Substitutions in an antibody Fv against RQC P-site tRNA stabilizing factor

The target, RQC P-site tRNA stabilizing factor: MRVDKFLNVVNITKRRAISEDMCKSGVVGINGVIVKASKEVKVDDIITLHFTEYTQKYKVLALPSTKSIPKNAQNEYVVKL

The starting Fv, with its heavy chain (HC) and light chain (LC) each numbered sequentially: VH: EVKLLESGPGLVAPSESLSITCTISGFSLKDAHISWIRQPPGKGLEWLGVIHIGGGKSFNSLFKSRLSITRDNSKSQVFLEMDSLQTDDTAMYYCAKGFGSVFIFYWGQGTSVTVSS VL: EIVMTQSPKFMSTSIGDRVNITCKATQNVDKLVTWYQQKPGQSPQALIFLASKRYTGVPARFTGSGSGTDFTLTINNVKSEDLADYFCLQGFSSPRTFGSGTKLEIK

Backbone model:
């Protein structure tokens, strides 16, 4: 699953366009490497979001098989570090 | 209430196979990761592997050639199978749940397996 | 694989004491460390996760610290019920690996 889709499906971003813009702006990393929107996410990856004032890390627990998940299911797919 | 319960054979002869069933309740198995861990008598904990949401699996490379992890979501059961047992496979075997295999919060009571001729 | 070196192996302490148990990882594991208590004849129980966060229902006298490679579990004001084995776990990479354990005895 592409990282831009993953961020949206697991409700880290509200819209996929936001995820694509973040990747285009060079603020999305996987395992310490800045990535393009098309980068595939794997279980156990650490995704880093570089905001202006701070960074936020997520540990990938699972890849969703659906196009969306309930908000209360997020912890089955990612853990905020 | 989240619960996990292991059921195994107790005694296994050397070179034979082990089969352990983990029966879960209080959550939906299809939405969970289930890890397997063992503890040899008087020793530390050894992580064996995990079955992820969606059925993907990861195994400790030390055991990978001998291990199988499967599940039946309709029965709320996860199965551990291990081939070619030796006496040093004698241990308490646990199934467990948490956030993926990263954090483990709920442990079964364990089932004792002795490998002896 | 990442080795978690735990020390001490054994500790004998008195009620009211402060105890430090350490785990050292062979590689950076970020904050992805969980501490467990295993009382005699029981399954392990989570105390601390994310290196420093107390699991639900864990008394405040248990604290955790560290990041990267060096992690500490601290037990303040030790009580008789704290007689147990203690283990760390790294959740950073597969395979998950436990520390060798610390046996805490109460005098």
């Amino acid at each position: 699953m592409r990282v831009d889709k993953f961020l949206n499906v697991v409700n880290i971003t509200k819209r996929r366009a936001i995820s694509e813009d973040m990747c285009k702006s060079g603020v999305v990393g996987i395992n310490g490497v800045i990535v393009k929107a098309s980068k595939e996410v794997k279980v156990d990856d650490i995704i880093t979001l570089h905001f202006t004032e701070y960074t936020q890390k997520y540990k990938v627990l699972a890849l969703p098989s659906t196009k969306s998940i309930p908000k209360n299911a997020q912890n089955e797919y990612v853990v905020k570090l | 209430e989240v619960k996990l319960l292991e059921s195994g054979p107790g005694l296994v002869a050397p070179s034979e196979s082990l089969s352990i069933t983990c029966t879960i309740s209080g959550f939906s198995l299809k939405d969970a990761h289930i890890s397997w861990i063992r503890q040899p008598p008087g020793k530390g904990l050894e992580w064996l592997g995990v079955i992820h949401i969606g059925g993907g699996k990861s195994f400790n490379s030390l055991f990978k050639s001998r291990l199988s992890i499967t599940r039946d979501n309709s029965k709320s059961q996860v199965f551990l199978e291990m081939d070619s047992l030796q006496t040093d496979d004698t241990a308490m075997y646990y199934c467990a749940k948490g956030f993926g295999s990263v954090f483990i919060f709920y442990w079964g009571q364990g089932t004792s397996v002795t490998v002896s001729s | 694989e990442i080795v978690m070196t735990q020390s001490p192996k054994f500790m004998s302490t008195s009620i009211g004491d402060r105890v430090n148990i350490t785990c050292k990882a062979t590689q950076n594991v970020d904050k992805l460390v969980t501490w467990y208590q295993q009382k005699p004849g029981q399954s392990p129980q989570a105390l601390i996760f994310l290196a420093s966060k107390r699991y639900t229902g864990v008394p405040a006298r248990f604290t955790g610290s560290g990041s990267g490679t060096d992690f500490t579990l601290t037990i303040n004001n030790v009580k008789s019920e704290d007689l147990a084995d203690y283990f760390c776990l790294q959740g950073f990479s597969s395979p998950r690996t436990f520390g060798s354990g610390t046996k805490l005895e109460i005098k």

All structures and binding outcomes here were predicted by computer, and none was measured experimentally.

1. The first design combined LC D30->A and LC L32->Q in CDR-L1. The aspartate had formed a salt bridge with target K57, and the leucine had rested against target K59 and L81. Binding was expected to fall far below that of the starting Fv, which remained the current lead. The variant could not be placed reliably on the target. Losing the charge pair, the nonpolar packing or both probably contributed.

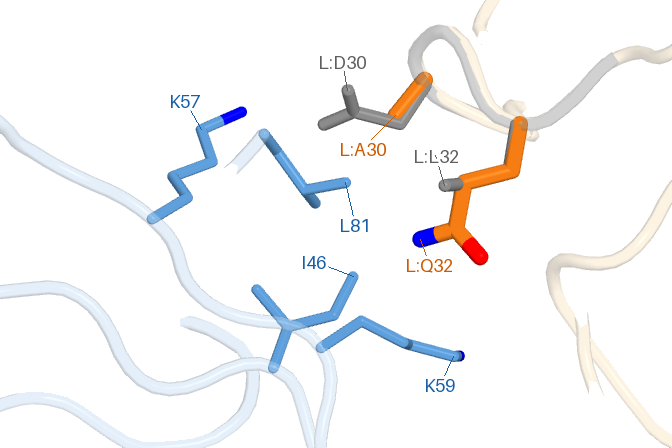
LC D30->A and LC L32->Q overlaid on the earlier pose, with old side chains gray, new ones orange, and target I46, K57, K59 and L81 blue. In every panel, a dashed line is a polar contact in that particular model; the text goes by what most predictions agree on, which may be fewer bonds.

2. LC G91->E replaced a CDR-L3 glycine that had only grazed target K59. The substitution sharply decreased predicted affinity, and no dependable pose emerged. Although a glutamate can pair with a lysine, this position may have lacked room for it or needed the backbone flexibility of glycine.

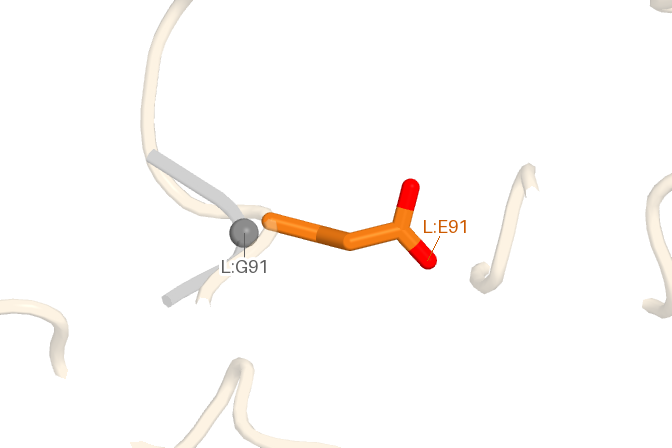
LC G91->E, with no target residue near enough to be drawn.

3. LC D30->G removed the partner of target K57, while LC S93->N changed a CDR-L3 residue in marginal contact with target D44. Following these substitutions, the target was predicted to be bound far worse than by the current lead. The pose was again uncertain. The parallel with design 1 suggested that the acid at LC 30 mattered, although it was never removed alone.

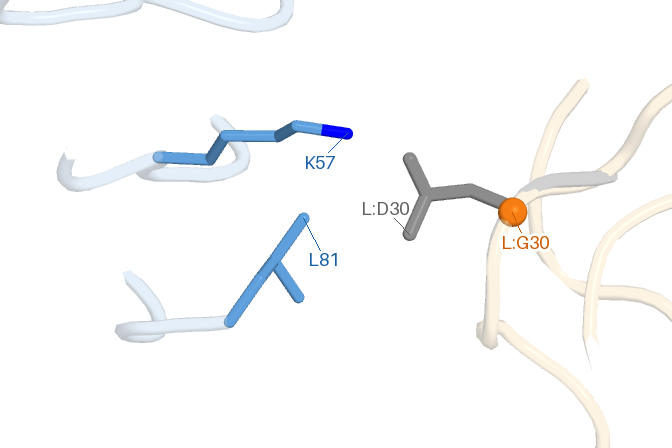
LC D30->G overlaid on the earlier pose, with target K57 and L81.

4. HC H33->S in CDR-H1 accompanied HC F99->E in CDR-H3. The histidine had touched target L61 and A62 and hydrogen-bonded to the backbone of target E76; the phenylalanine had lain against target N75. Essentially no effect on affinity was expected, and the current lead was kept. The serine made no lasting contact, while the glutamate touched and hydrogen-bonded to target N75, close to the like charge of target E76. Gains and losses may have cancelled.

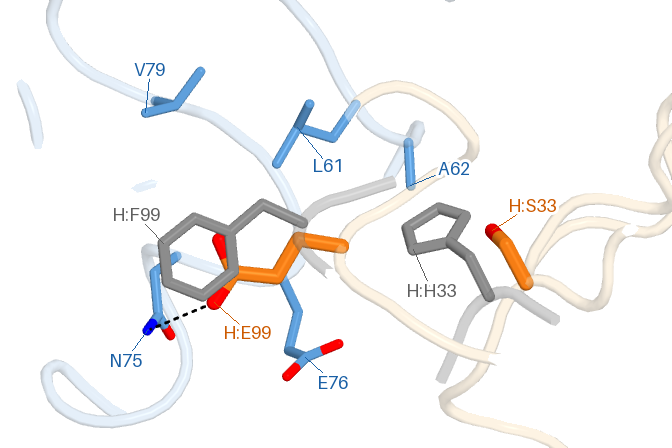
HC F99->E and HC H33->S with target L61, A62, N75, E76 and V79.

5. HC H33->S was next paired with HC F99->D, replacing the same histidine and the same neighbour of target N75. Binding was expected to decrease relative to the current lead. The serine again had no steady partner, the aspartate lay against target L61, and LC K31 gained contact with target L81. Only HC 99 differed from design 4, so the shorter acid probably suffered from missing the hydrogen bond to target N75.

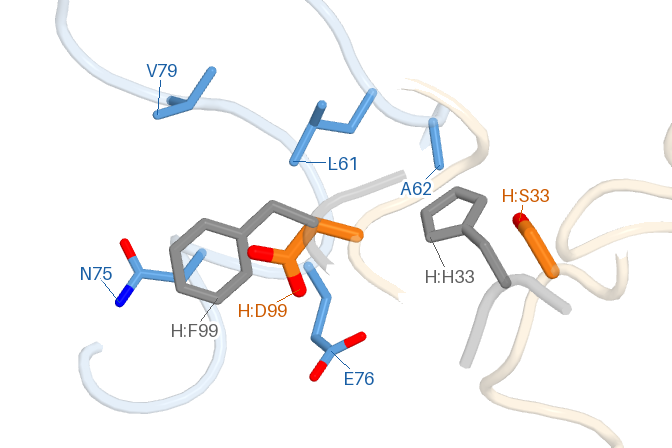
HC F99->D and HC H33->S with target L61, A62, N75, E76 and V79.

6. HC A32->T changed a CDR-H1 residue that had brushed target E76, and HC I104->L a CDR-H3 residue without steady target contact. The pair increased predicted affinity, and this design became the current lead. The threonine still only brushed target E76 and the leucine found no partner, so the contacts did not explain the gain.

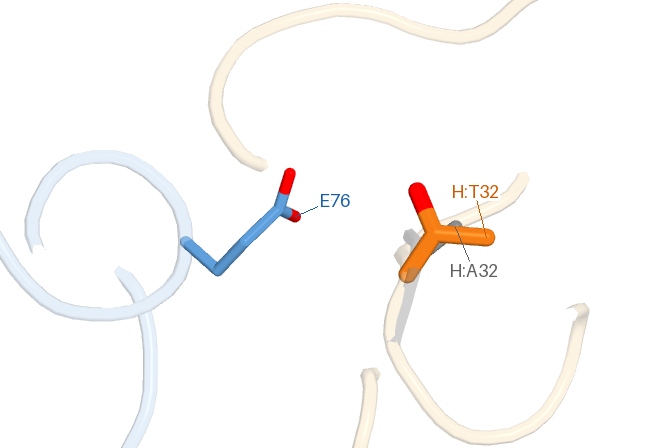
HC A32->T with target E76.

7. HC F99->L and HC S101->D both lay in CDR-H3, where the phenylalanine had touched target N75 and the serine had made no lasting contact. The target was predicted to be bound better than by the current lead, and both substitutions were carried forward. The leucine kept the contact with target N75, while the aspartate sat near target D44. Neighbouring acids would ordinarily repel, so the source of the improvement was unclear.

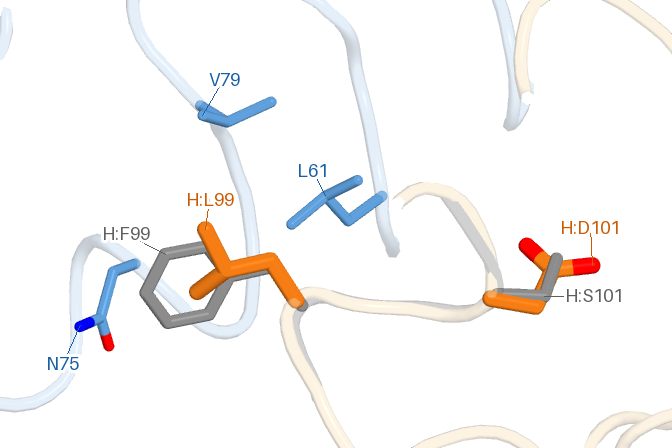
HC F99->L and HC S101->D with target L61, N75 and V79.

8. HC V102->A in CDR-H3 was combined with LC R96->K in CDR-L3. The valine had packed against target K59 and L61; the arginine had formed a salt bridge with target D44, near the like charge of target K59. The expected effect on affinity was strongly detrimental. The lysine kept the bridge, but the alanine scarcely reached target L61, and LC L50 lost contact with target L81. Reduced packing was a plausible cause, though either substitution could have been responsible.

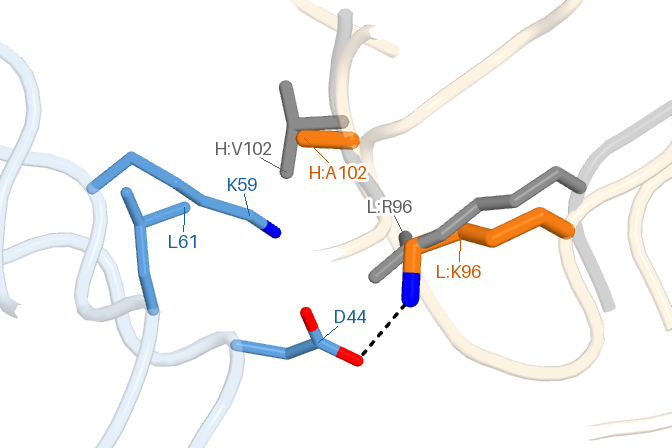
HC V102->A and LC R96->K with target D44, K59 and L61.

9. HC T32->Y and HC L99->N replaced a threonine that had skimmed target E76 and a leucine that had rested on target N75. Binding was expected to decrease relative to the current lead. The tyrosine packed against target E76, but the asparagine only grazed target L61, N75 and E76. HC V102 also lost its packing with target K59, as did LC L50 with target L81. These losses probably outweighed the new contact.

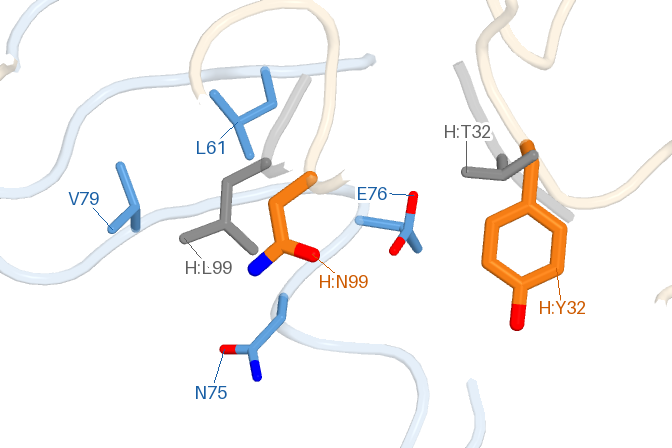
HC L99->N and HC T32->Y with target L61, N75, E76 and V79.

10. HC D31->Y in CDR-H1 came with LC F92->L in CDR-L3. The aspartate had hardly touched target E76, whereas the phenylalanine had packed against target I46 and made a backbone hydrogen bond to target K59. The pair decreased predicted affinity. The tyrosine remained peripheral, and the leucine kept the hydrogen bond but lost the contact with target I46, the likelier source of the decline.

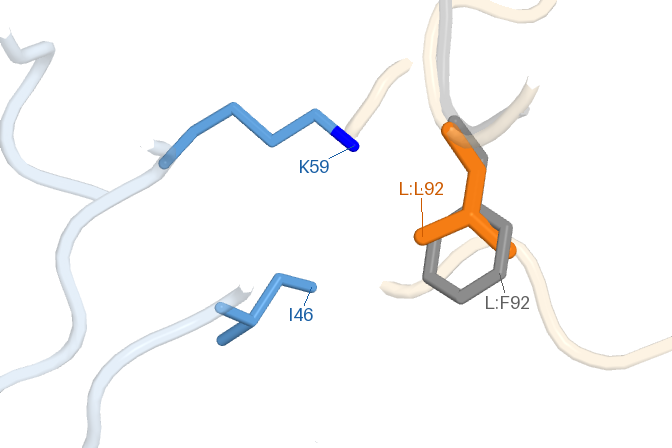
LC F92->L with target I46 and K59.

11. LC F92->L was then made alone, removing the ring that had lain against target I46. Following this substitution, the target was predicted to be bound worse than by the current lead. Again only the backbone hydrogen bond to target K59 survived. This substitution was thus sufficient for a loss, probably because leucine, although hydrophobic, lacked the reach of the ring.

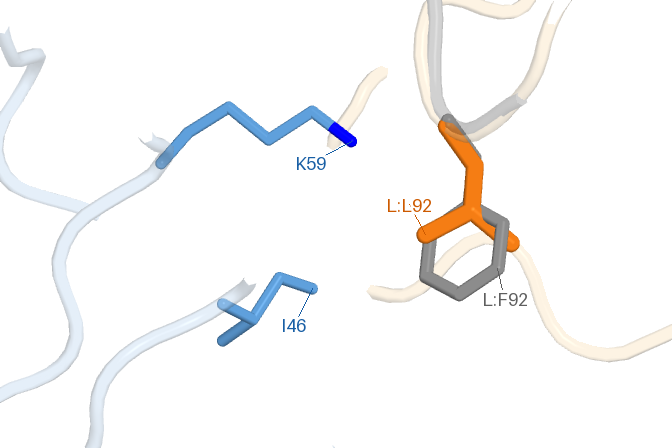
LC F92->L as a single substitution, with target I46 and K59.

12. HC D101->S and LC R96->K altered two neighbours of target D44, the nearby acid and the salt-bridging arginine. The expected effect on affinity was severely detrimental. The serine made no steady contact, the lysine kept the bridge, and LC S94 gained a hydrogen bond to target D44, but LC L50 parted from target L81. Together with design 8, this suggested that lysine could not replace the broad guanidinium group of arginine, although that exchange was never isolated.

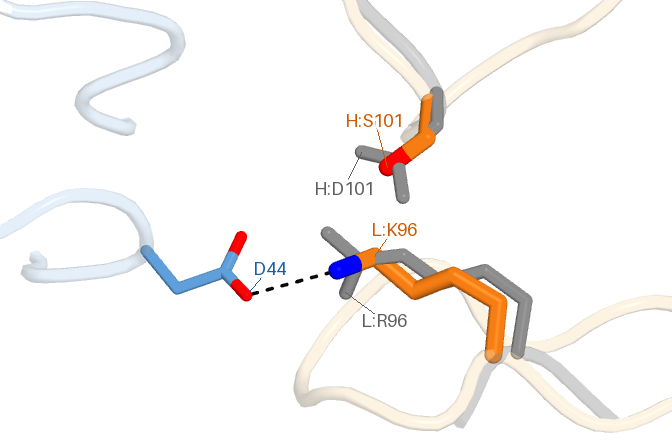
LC R96->K and HC D101->S with target D44.

13. HC H52->R replaced a CDR-H2 histidine in faint contact with target L61. Binding was expected to increase, and this design became the current lead. The arginine packed against target V43 without forming a salt bridge. Its advantage therefore probably came from length, which let it reach a nonpolar loop residue that the histidine had missed.

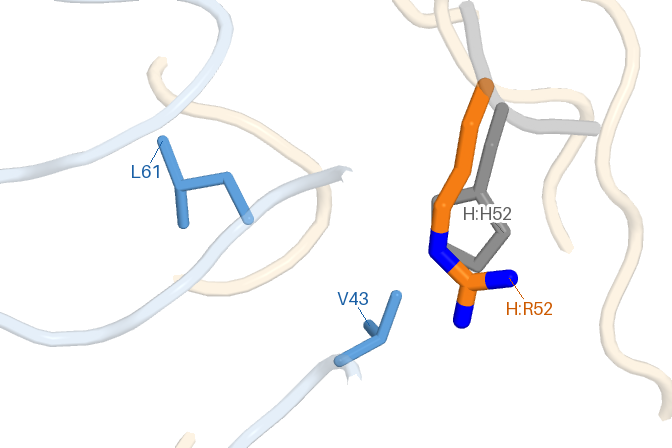
HC H52->R with target V43 and L61.

14. HC F27->Y changed a CDR-H1 residue with no lasting target contact, and LC S94->N a CDR-L3 residue that had grazed target D44. The pair left predicted affinity about the same and was not retained. The tyrosine hydrogen-bonded to target E76, while the asparagine stayed marginal. The new bond may only have repaid the cost of displacing water.

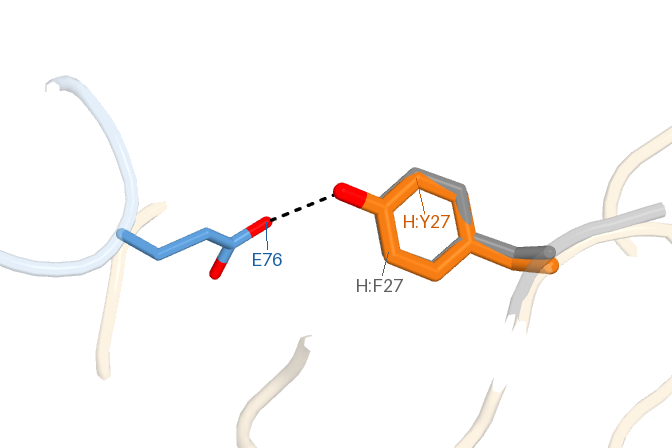
HC F27->Y with target E76.

15. HC I53->W in CDR-H2 accompanied LC F92->Y. The isoleucine had touched target E76 and Y77, and the phenylalanine had engaged target I46 and K59. The target was predicted to be bound worse than by the current lead. The tyrosine preserved the old contacts, while the tryptophan lay against target A62 and Y77. HC H33 stopped packing against target L61, and its hydrogen bond moved from the backbone of target E76 to that of target L61. The bulky tryptophan may have forced this rearrangement, which new contacts of LC D30 with target L81 and LC L50 with target V79 apparently did not offset.

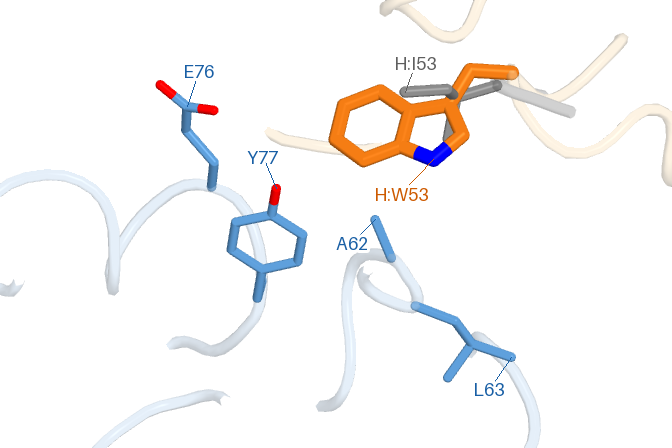
HC I53->W, with the old binder overlaid on the new pose, beside target A62, L63, E76 and Y77.

16. HC K97->L replaced a CDR-H3 lysine salt-bridged to target E76, and LC S93->D a serine that had brushed target D44. No appreciable effect on affinity was expected, and the current lead stood. The leucine had no steady partner, and the aspartate lay near the like charge of target D44. New packing of HC L29 against target A73 and E76 may have compensated.

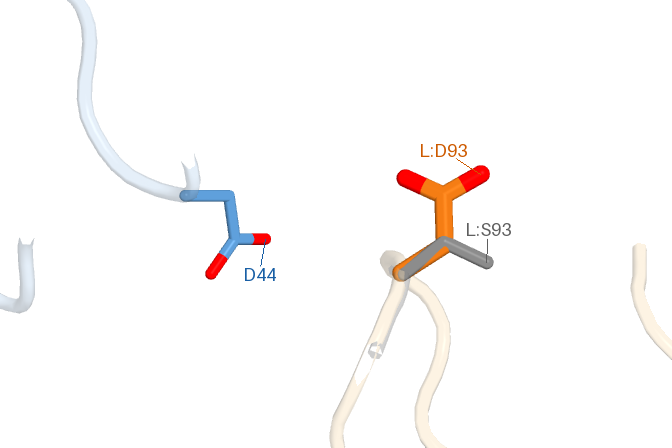
LC S93->D with target D44.

17. HC L99->S was combined with LC D30->E. In the current lead, the leucine had rested on target V79 and the aspartate had paired with target K57. Binding was expected to stay roughly level, and neither substitution was kept. The serine still touched target V79, while the glutamate retained the salt bridge and also reached target I46. Preserving the negative charge probably distinguished this design from designs 1 and 3.

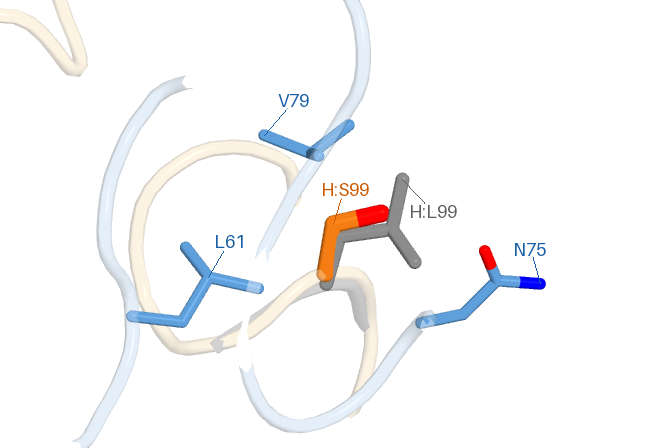
HC L99->S with target L61, N75 and V79.

The best design overall was design 13, which carried HC A32->T, H52->R, F99->L, S101->D and I104->L with an unchanged LC. Its interface was modelled with confidence, and it was predicted to bind far better than the starting Fv.

Its sequence: VH: EVKLLESGPGLVAPSESLSITCTISGFSLKDTHISWIRQPPGKGLEWLGVIRIGGGKSFNSLFKSRLSITRDNSKSQVFLEMDSLQTDDTAMYYCAKGLGDVFLFYWGQGTSVTVSS VL: EIVMTQSPKFMSTSIGDRVNITCKATQNVDKLVTWYQQKPGQSPQALIFLASKRYTGVPARFTGSGSGTDFTLTINNVKSEDLADYFCLQGFSSPRTFGSGTKLEIK

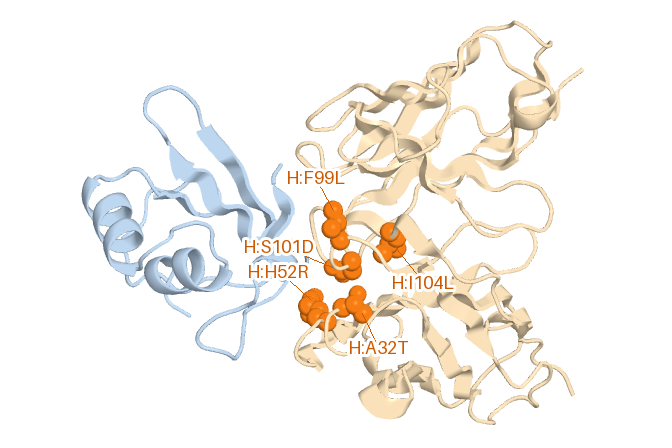
The whole final complex, with the target pale blue, the binder pale orange and side chains that differ from the start as orange spheres.

On the LC, the predictions favored an acid at position 30 facing target K57, an aromatic ring at 92 against target I46, and arginine at 96 paired with target D44. They also favored retaining the nonpolar packing of LC L32, LC L50, HC V102 and HC F103 across target K59, L61, V79 and L81, although much of this evidence came from paired substitutions, and LC L50 and HC F103 were never varied.

On the HC, the clearest preference was arginine at 52, reaching target V43. HC T32 with L104, and HC L99 with D101, were favored as pairs. HC H33, I53 and K97 surrounded target E76, but the histidine and lysine could each be lost without predicted cost in certain combinations, and HC 99 accepted varied side chains. The predictions argued against glutamate at LC 91 and leucine at LC 92. Less directly, they disfavored removing the LC 30 acid, lysine at LC 96, alanine at HC 102, tryptophan at HC 53, and aspartate or asparagine at HC 99.